# Mutations in a minibinder against a protein from plasmid pRGI00342

The target was a protein from uncultured bacterium plasmid pRGI00342.

Target sequence: METANLTTEERRLKRIAQLKAKLQKETARQNELERKRRNGQLIAFGVFFEQWFKNANPEEKTNIISLVKNHLKDRNLERALEGMKRLAEDA

Starting binder sequence: MTREEIVDEFRRAAREARRTGDPRAFFQALFDASRALDDLGLADEFGEVLAEIFREDPGLPEFYLSAAQQAADEGDDDFFAFFLRRR

A model of the two together, with the target as the first chain:
């Protein structure tokens, strides 16, 4: 059997390869768990924002739009503005 | 906990998180209050609680948006991507 005939160096390299594969698999698993945690947090922020905006009076809604423009940027700003427009149309 | 106790604890925890500049503590306060209201069957009142507290202390909604943008910047995902998808 090939395994029974392996040199000491070949056994060491095989063990290193096995450890590297296990590390890569564990690293990928940890990255996936972290991504899921961040996604859950971002979903919750969106839910909280919607709840806040829906329950704000018209003067407060105007102030929220100003706060959004001052504190959000890029895609987050654009999507927040679009979301507020949709919430106002659904009212 | 009663509804009033939940609101009082949220107010305290949110203000403390803002004072110390701790976004994680602020997010934890939001989750805790939302969960506590849900446990009482009052999940649909959380938006009213948020509006009330943010009305009382305008620094809190500023901190909320800044913390949310910072969290989005540190991750790969947009802050509101799932908000739009839910609709």
């Amino acid at each position: 059997m090939e395994t029974a005939n392996l040199t000491t160096e070949e056994r060491r390299l095989k063990r290193i390869a096995q450890l590297k594969a296990k590390l890569q698999k564990e690293t990928a698993r940890q990255n996936e768990l972290e991504r899921k945690r961040r996604n859950g947090q971002l979903i919750a922020f969106g839910v909280f924002f919607e709840q806040w905006f829906k329950n704000a009076n018209p003067e407060e809604k105007t102030n929220i739009i100003s706060l959004v423009k001052n504190h959000l940027k890029d895609r987050n700003l654009e999507r927040a503005l679009e979301g507020m427009k949709r919430l106002a149309e659904d009212a | 906990m009663t509804r009033e106790e939940i609101v009082d604890e949220f107010r305290r925890a949110a203000r403390e998180a803002r004072r110390t500049g701790d976004p994680r503590a602020f997010f934890q306060a939001l989750f805790d209050a939302s969960r506590a209201l849900d446990d009482l069957g009052l999940a649909d009142e959380f938006g009213e609680v948020l509006a009330e507290i943010f009305r009382e202390d305008p620094g809190l909604p500023e901190f909320y948006l800044s913390a949310a943008q910072q969290a989005a910047d540190e991750g790969d995902d947009d802050f509101f991507a799932f908000f739009l998808r839910r609709r």

All structures were modelled rather than measured, so every effect on binding is a prediction.

## E62N and A72R

The first mutant, E62N with A72R, gave a large predicted loss against the starting design. Binder Glu62, in helix 4, had rested against target Leu67 and His71, while Ala72 had only grazed target Leu42 and Asn76. The mutant could not be placed reliably on the target. A long arginine may have crowded the interface, but neither mutation was tested alone.

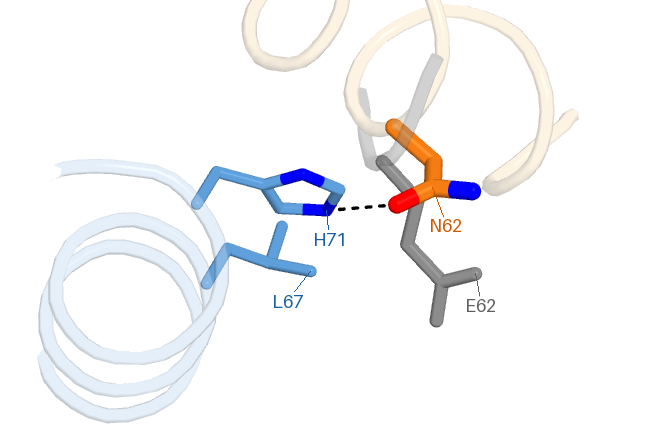
E62N is shown with the old side chain in gray, the new one in orange, and target Leu67 and His71 in blue. The close-ups each come from a single predicted structure, whose polar contacts are dashed; the discussion ignores those that don't recur across predictions.

## Q69T and D77T

Combining Q69T and D77T also ranked far worse than the starting design. Gln69, in binder helix 4, had lain against target Leu72 and hydrogen-bonded to Asn76 and the backbone of Lys73. Binder Asp77, in the following loop, had touched target Leu42. No dependable complex emerged, perhaps because threonine was too short to replace the glutamine's hydrogen bonds.

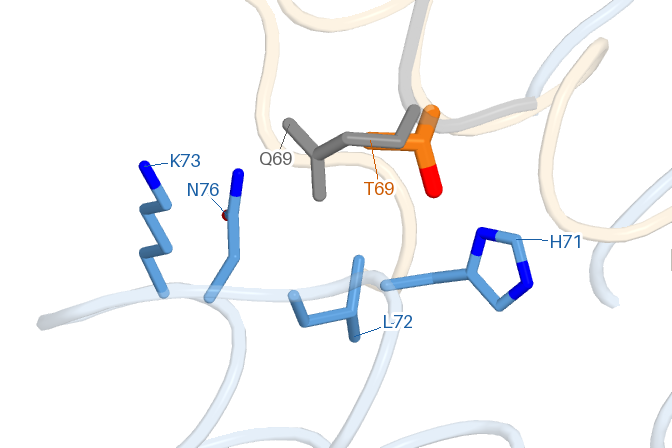
Q69T is shown with target His71, Leu72, Lys73 and Asn76.

## L50P

With L50P, the modelled interaction got much stronger, and this mutant became the running best. Leu50, in binder helix 3, had contacted target Phe48 and Trp52. Proline kept both and added Gln51. Binder Gly47 gained a backbone hydrogen bond to that same glutamine, and binder Phe31 and Phe54 reached target Gln41 and Phe48, respectively. Proline restricts the backbone and often bends a helix, so it may have helped by reseating its neighbours.

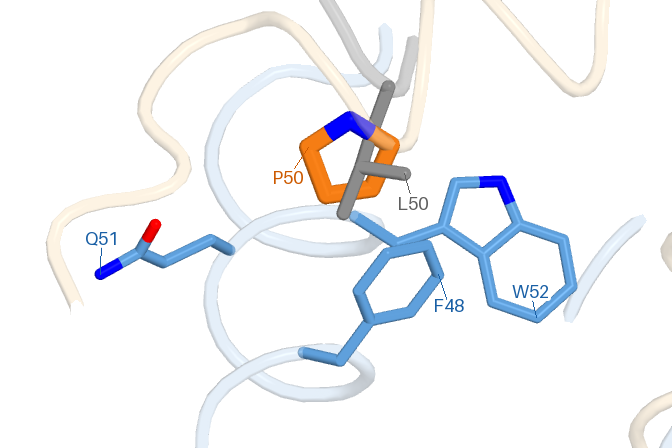
L50P is shown with target Phe48, Gln51 and Trp52.

## S34F and R87Q

Adding S34F and R87Q left the ranking essentially unchanged, and neither was kept. In binder helix 2, Ser34 had only brushed target Ala44, whereas phenylalanine covered Ile43, Ala44 and Val47. At the binder's C-terminus, glutamine met target Leu87, where arginine had held no lasting contact. The backbone hydrogen bond from binder Gly47 to target Gln51 disappeared, possibly offsetting the added hydrophobic contact.

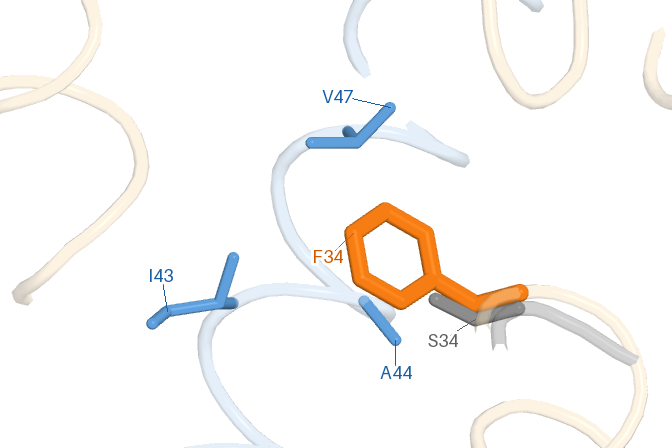
S34F is shown with target Ile43, Ala44 and Val47.

## F83E

F83E produced neither a clear predicted gain nor a loss, and was not carried forward. Phe83, in the binder's C-terminal loop, had touched target Gly46, Phe49, Glu50, Ala80, Gly83 and Leu87. Glutamate made no persistent contact with the target. The contacts did not explain why giving up so much cost so little, but the aromatic ring was evidently dispensable.

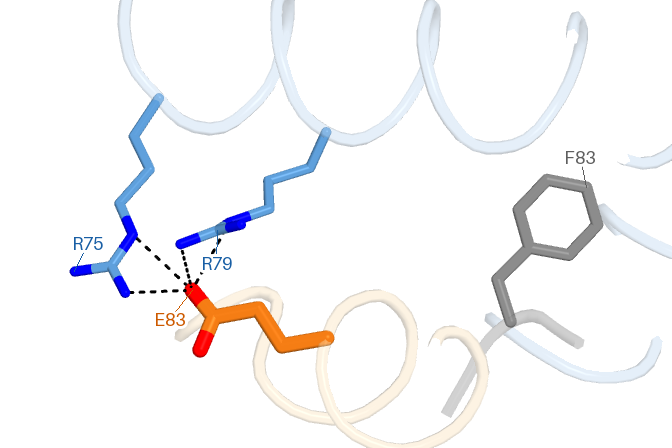
F83E is shown with target Arg75 and Arg79, with the old binder laid onto the new pose.

## Y64R and D77E

The mutant carrying Y64R and D77E was much less likely to bind, by the model, than the running best. Tyr64, in binder helix 4, had nestled among target Phe45, Phe48, Phe49 and Trp52, hydrogen-bonding to the backbone of Phe45 and Phe49. Binder Asp77 had touched target Leu42 and formed a salt bridge with Arg38. The mutant's binding mode was unresolved. Burying a charge in the aromatic cluster was a plausible cause, although D77E could have contributed.

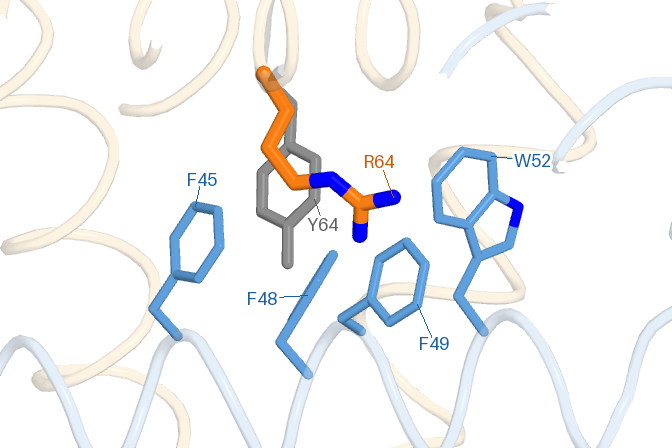
Y64R is shown with target Phe45, Phe48, Phe49 and Trp52, with the mutant laid onto the earlier design's pose.

## F79I

F79I ranked plainly worse than the running best. Isoleucine at this binder loop position still touched target Leu42 and Phe45, as phenylalanine had. Elsewhere, however, binder Gln69 lost its hydrogen bond to target Asn76, and binder Phe31 and Phe83 lost target Gln41 and Ala80, respectively. The smaller, branched side chain may have supported the surrounding interface less well than a flat ring.

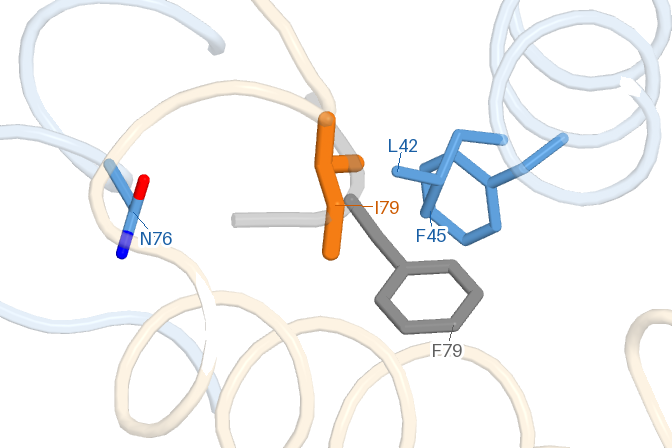
F79I is shown with target Leu42, Phe45 and Asn76.

## F80W

By the score, F80W was on a par with the running best, so it was not retained. Binder Phe80, also in the loop, had occupied a pocket lined by target Phe45, Phe49, Leu72, Asn76, Arg79 and Ala80. Tryptophan reached the same residues, though the backbone hydrogen bond to Asn76 was lost, as was the salt bridge between binder Asp73 and target Lys73. The pocket appeared to accept a larger ring without rewarding it.

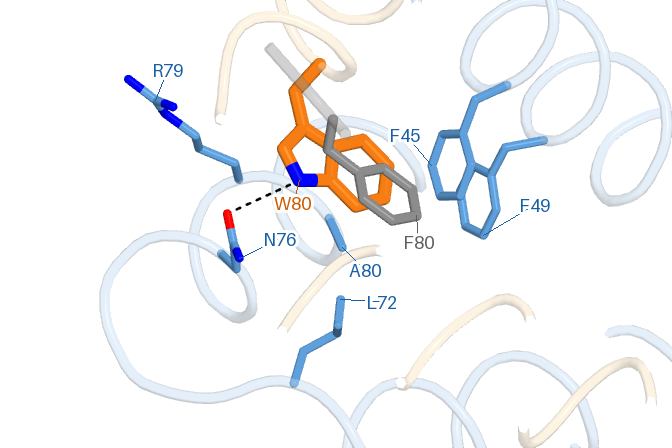
F80W is shown with target Phe45, Phe49, Leu72, Asn76, Arg79 and Ala80.

## G75S and F83L

G75S with F83L brought a clear predicted gain, and both joined L50P in the new running best. Binder Gly75, in the loop, had stayed clear of the target, and serine only skimmed target Arg38. Binder Leu83 kept target Phe49, Glu50, Gly83 and Leu87 but released Gly46 and Ala80. Binder Phe82 shifted from target Leu42 to Gly46 and Val47, while binder Arg85 formed a salt bridge with target Glu50. The loop may have settled into a better fit, though neither mutation could be credited alone.

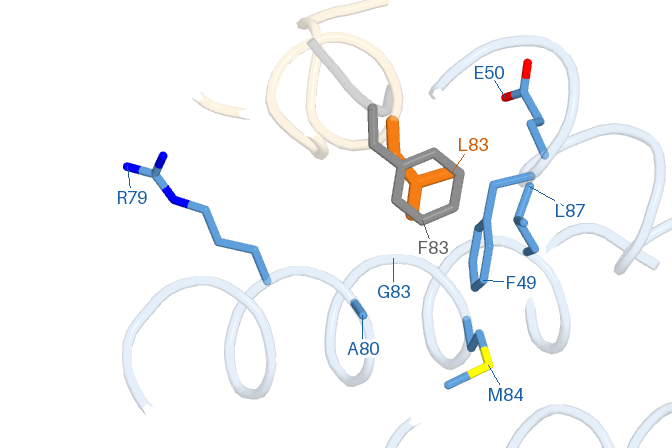
F83L is shown with target Phe49, Glu50, Arg79, Ala80, Gly83, Met84 and Leu87.

## D44F

D44F made the modelled interaction much weaker than in the new running best. Asp44, in binder helix 3, had lacked a regular partner on the target. Phenylalanine reached target Ile43, Ala44 and Val47 and made a backbone hydrogen bond to Gln51. Meanwhile, binder Phe46 lost target Ala44, and binder Phe27 lost target Gln41. The new ring may have displaced a better arrangement, so added contacts were no guarantee of improvement.

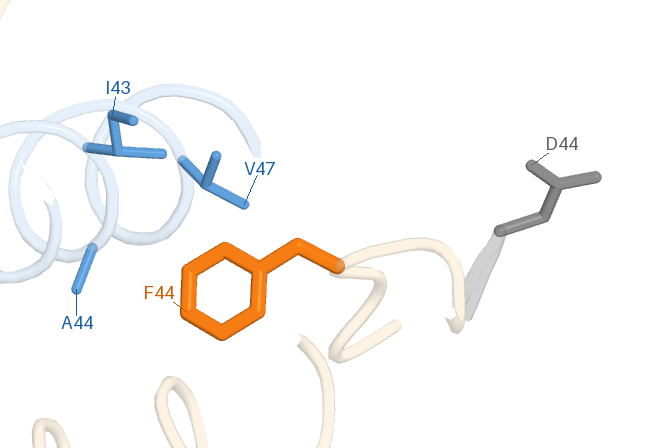
D44F is shown with target Ile43, Ala44 and Val47, with the old binder laid onto the new pose.

## P61I and E62P

P61I together with E62P was far inferior by the score. Both positions, early in binder helix 4, kept their partners: target Trp52 and Leu67 for residue 61, and His71 for residue 62. However, binder Tyr64 lost target Trp52, and binder Phe31 and Leu83 lost target Ala44 and Leu87, respectively. Moving the proline along by one residue may have disturbed the helix, although the local contacts gave little explanation.

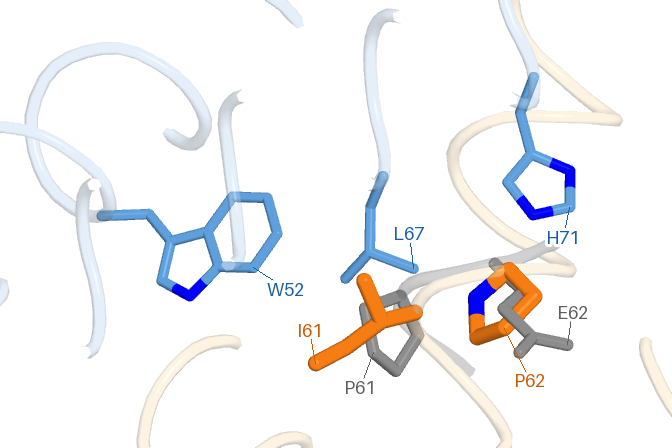
P61I and E62P are shown with target Trp52, Leu67 and His71.

## F31W and Y64M

The F31W and Y64M mutant ranked about level with the running best and was set aside. In binder helix 2, tryptophan lay against target Gly40 and Ala44, just as phenylalanine had. Binder Met64 retained target Phe45, Phe48 and Trp52, but gave up Phe49 and the tyrosine's hydrogen bonds. Unless F31W masked a loss, hydrophobic filling at position 64 seemed to matter more than those bonds.

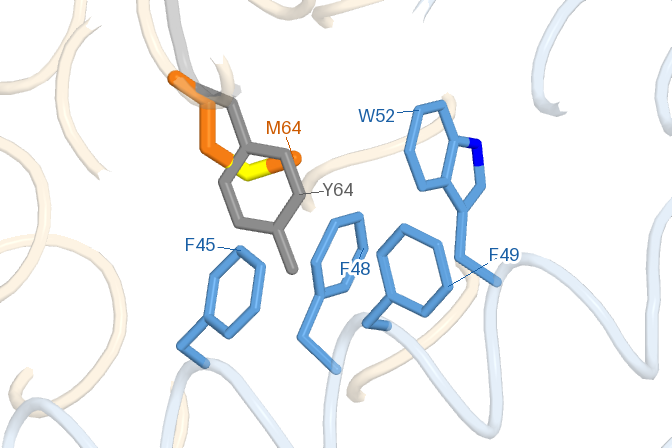
Y64M is shown with target Phe45, Phe48, Phe49 and Trp52.

## F46I and D77I

A large predicted loss followed F46I with D77I. Phe46, in binder helix 3, had spanned target Ala44, Val47 and Phe48, whereas isoleucine reached only Val47. Binder Ile77 could not replace the aspartate's salt bridge to target Arg38 and scarcely reached Leu42. The salt bridge from binder Arg85 to target Glu50 also disappeared. Either the reduced hydrophobic coverage or the lost charge pairing could have been responsible.

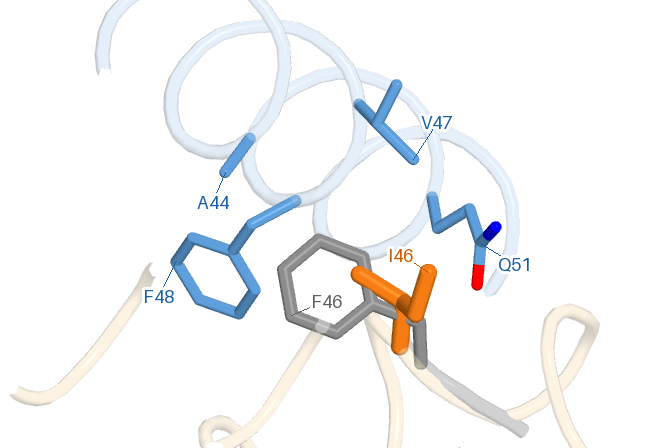
F46I is shown with target Ala44, Val47, Phe48 and Gln51.

## P50E

P50E left the binder much less likely to bind, by the model. In the running best, binder Pro50 touched target Phe48. Glutamate kept that contact, added Trp52 and hydrogen-bonded to its backbone. Farther away, binder Gln28 lost its hydrogen bond to target Gln41, and binder Phe31 left target Gly40. These distant changes suggested that proline had helped position the binder, and a charge beside aromatic rings may have added to the cost.

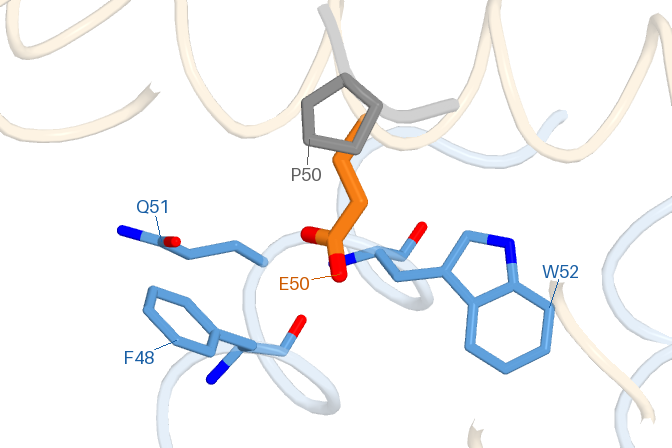
P50E is shown with target Phe48, Gln51 and Trp52, with the old binder laid onto the new pose.

## Q69T and D78R

Pairing Q69T with D78R ranked far below the running best. Binder Gln69 had still been hydrogen-bonded to target Asn76 and the Lys73 backbone, and Asp78, in the binder loop, had formed a salt bridge with target Arg79. The model found no trustworthy arrangement for the mutant. Arginine at 78 would be expected to repel target Arg79. Both Q69T mutants had now fared badly, which cast suspicion on threonine without isolating its effect.

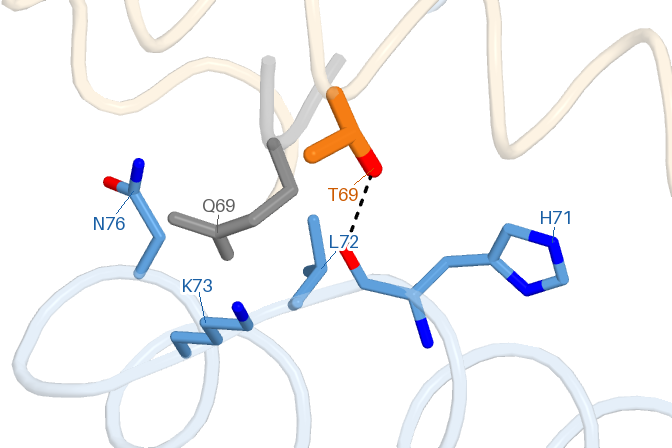
Q69T is shown with target His71, Leu72, Lys73 and Asn76.

## F80L

The modelled interaction became far weaker with F80L. Of the pocket that binder Phe80 had filled, leucine touched only target Asn76, abandoning Phe45, Phe49, Leu72, Arg79 and Ala80. Neighbouring binder Asp77 and Asp78 also lost close contact with target Leu42 and Arg79, respectively. Since tryptophan had been tolerated, the pocket seemed to need a large aromatic ring rather than hydrophobicity alone.

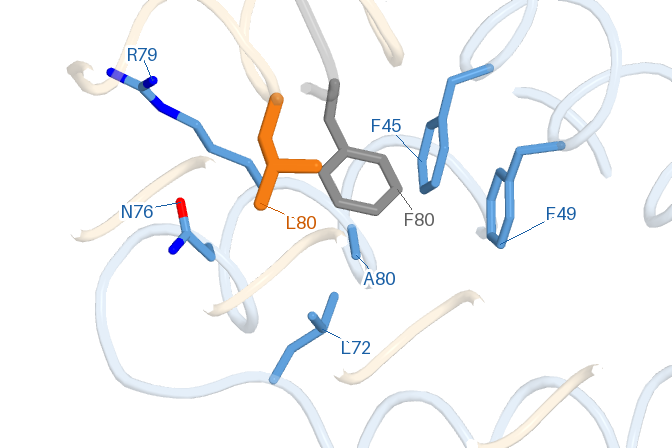
F80L is shown with target Phe45, Phe49, Leu72, Asn76, Arg79 and Ala80.

## R24E

R24E made no appreciable difference to the ranking and was not adopted. Arg24, in binder helix 2, had sat close to the like-charged target Arg38. Glutamate replaced that pairing with salt bridges to target Arg37 and Arg38. Favourable as this looked, charge pairs exposed to water often contribute little, which may have been the case here.

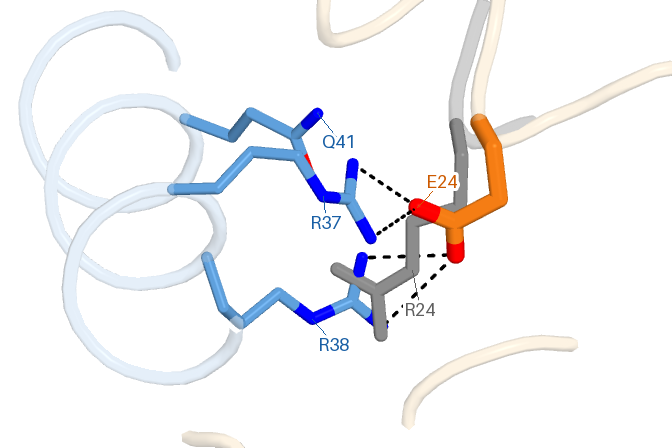
R24E is shown with target Arg37, Arg38 and Gln41.

## F80Q and F82L

F80Q combined with F82L gave a large predicted loss. Binder Gln80 touched and hydrogen-bonded to target Arg79 but left the rest of the pocket. Binder residue 82 moved from target Gly46 and Val47 to Leu42 and Ile43, and binder Tyr64 lost its hydrogen bond to the target's Phe49 backbone. The result fitted a need for an aromatic ring at 80, although the share due to F82L was unknown.

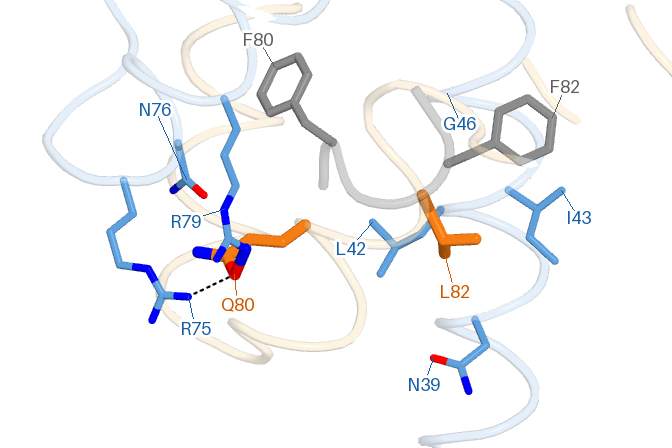
F80Q and F82L are shown with target Asn39, Leu42, Ile43, Gly46, Arg75, Asn76 and Arg79.

## P50L

P50L, which restored the starting residue, was far inferior to the running best by the score. Leucine touched target Phe48 and Trp52, where proline had touched only Phe48. As with P50E, binder Gln28 lost its hydrogen bond to target Gln41 and binder Phe31 left target Gly40. Binder Phe46 also lost target Ala44. Because hydrophobic and charged replacements both fared badly, backbone geometry was the likeliest source of proline's advantage.

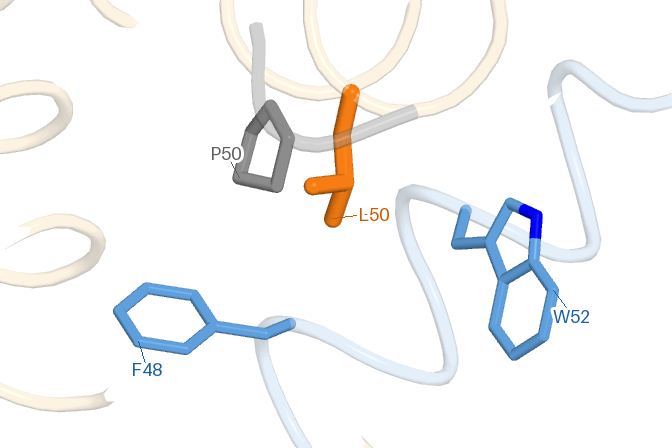
P50L is shown with target Phe48 and Trp52.

## The final design

The best design overall carried L50P, G75S and F83L. It ranked far better than the starting design, and its interface was predicted with confidence.

Final binder sequence: MTREEIVDEFRRAAREARRTGDPRAFFQALFDASRALDDLGLADEFGEVPAEIFREDPGLPEFYLSAAQQAADESDDDFFAFLLRRR

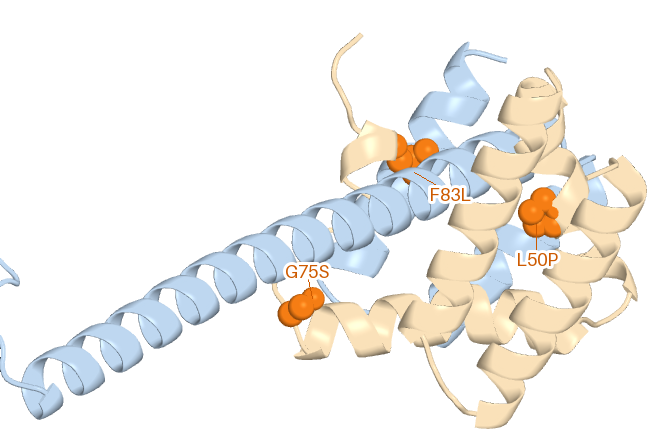
The final complex is shown with the target in pale blue, the binder in pale orange, and the side chains that differ from the start as orange spheres.

## What this target wants from a binder

The predictions favoured hydrophobic coverage of target Phe45, Phe48, Phe49 and Trp52, supplied by binder Phe27, Leu30, Phe46, Phe54 and Tyr64 together with the C-terminal loop. Single mutations gave the firmest guidance: proline at binder position 50, phenylalanine over isoleucine at 79, and phenylalanine or tryptophan at 80.

Paired mutations gave more tentative support to tyrosine or methionine at binder position 64, phenylalanine at 46, and the Pro61 and Glu62 start to helix 4. They also favoured keeping binder Gln69 for its hydrogen bonds, and Asp77 and Asp78 opposite target Arg38 and Arg79. Binder Ser75 and Leu83 were favoured as a pair, although position 83 also tolerated glutamate.

The models argued against non-aromatic residues at binder position 80, phenylalanine at 44 and, less certainly, arginine at 64 or 78. Extra hydrophobic contact at 34 and salt bridges at 24 brought no predicted benefit. Overall, the predictions favoured keeping the aromatic sites filled and preserving the backbone shape that appeared to position the binder over them.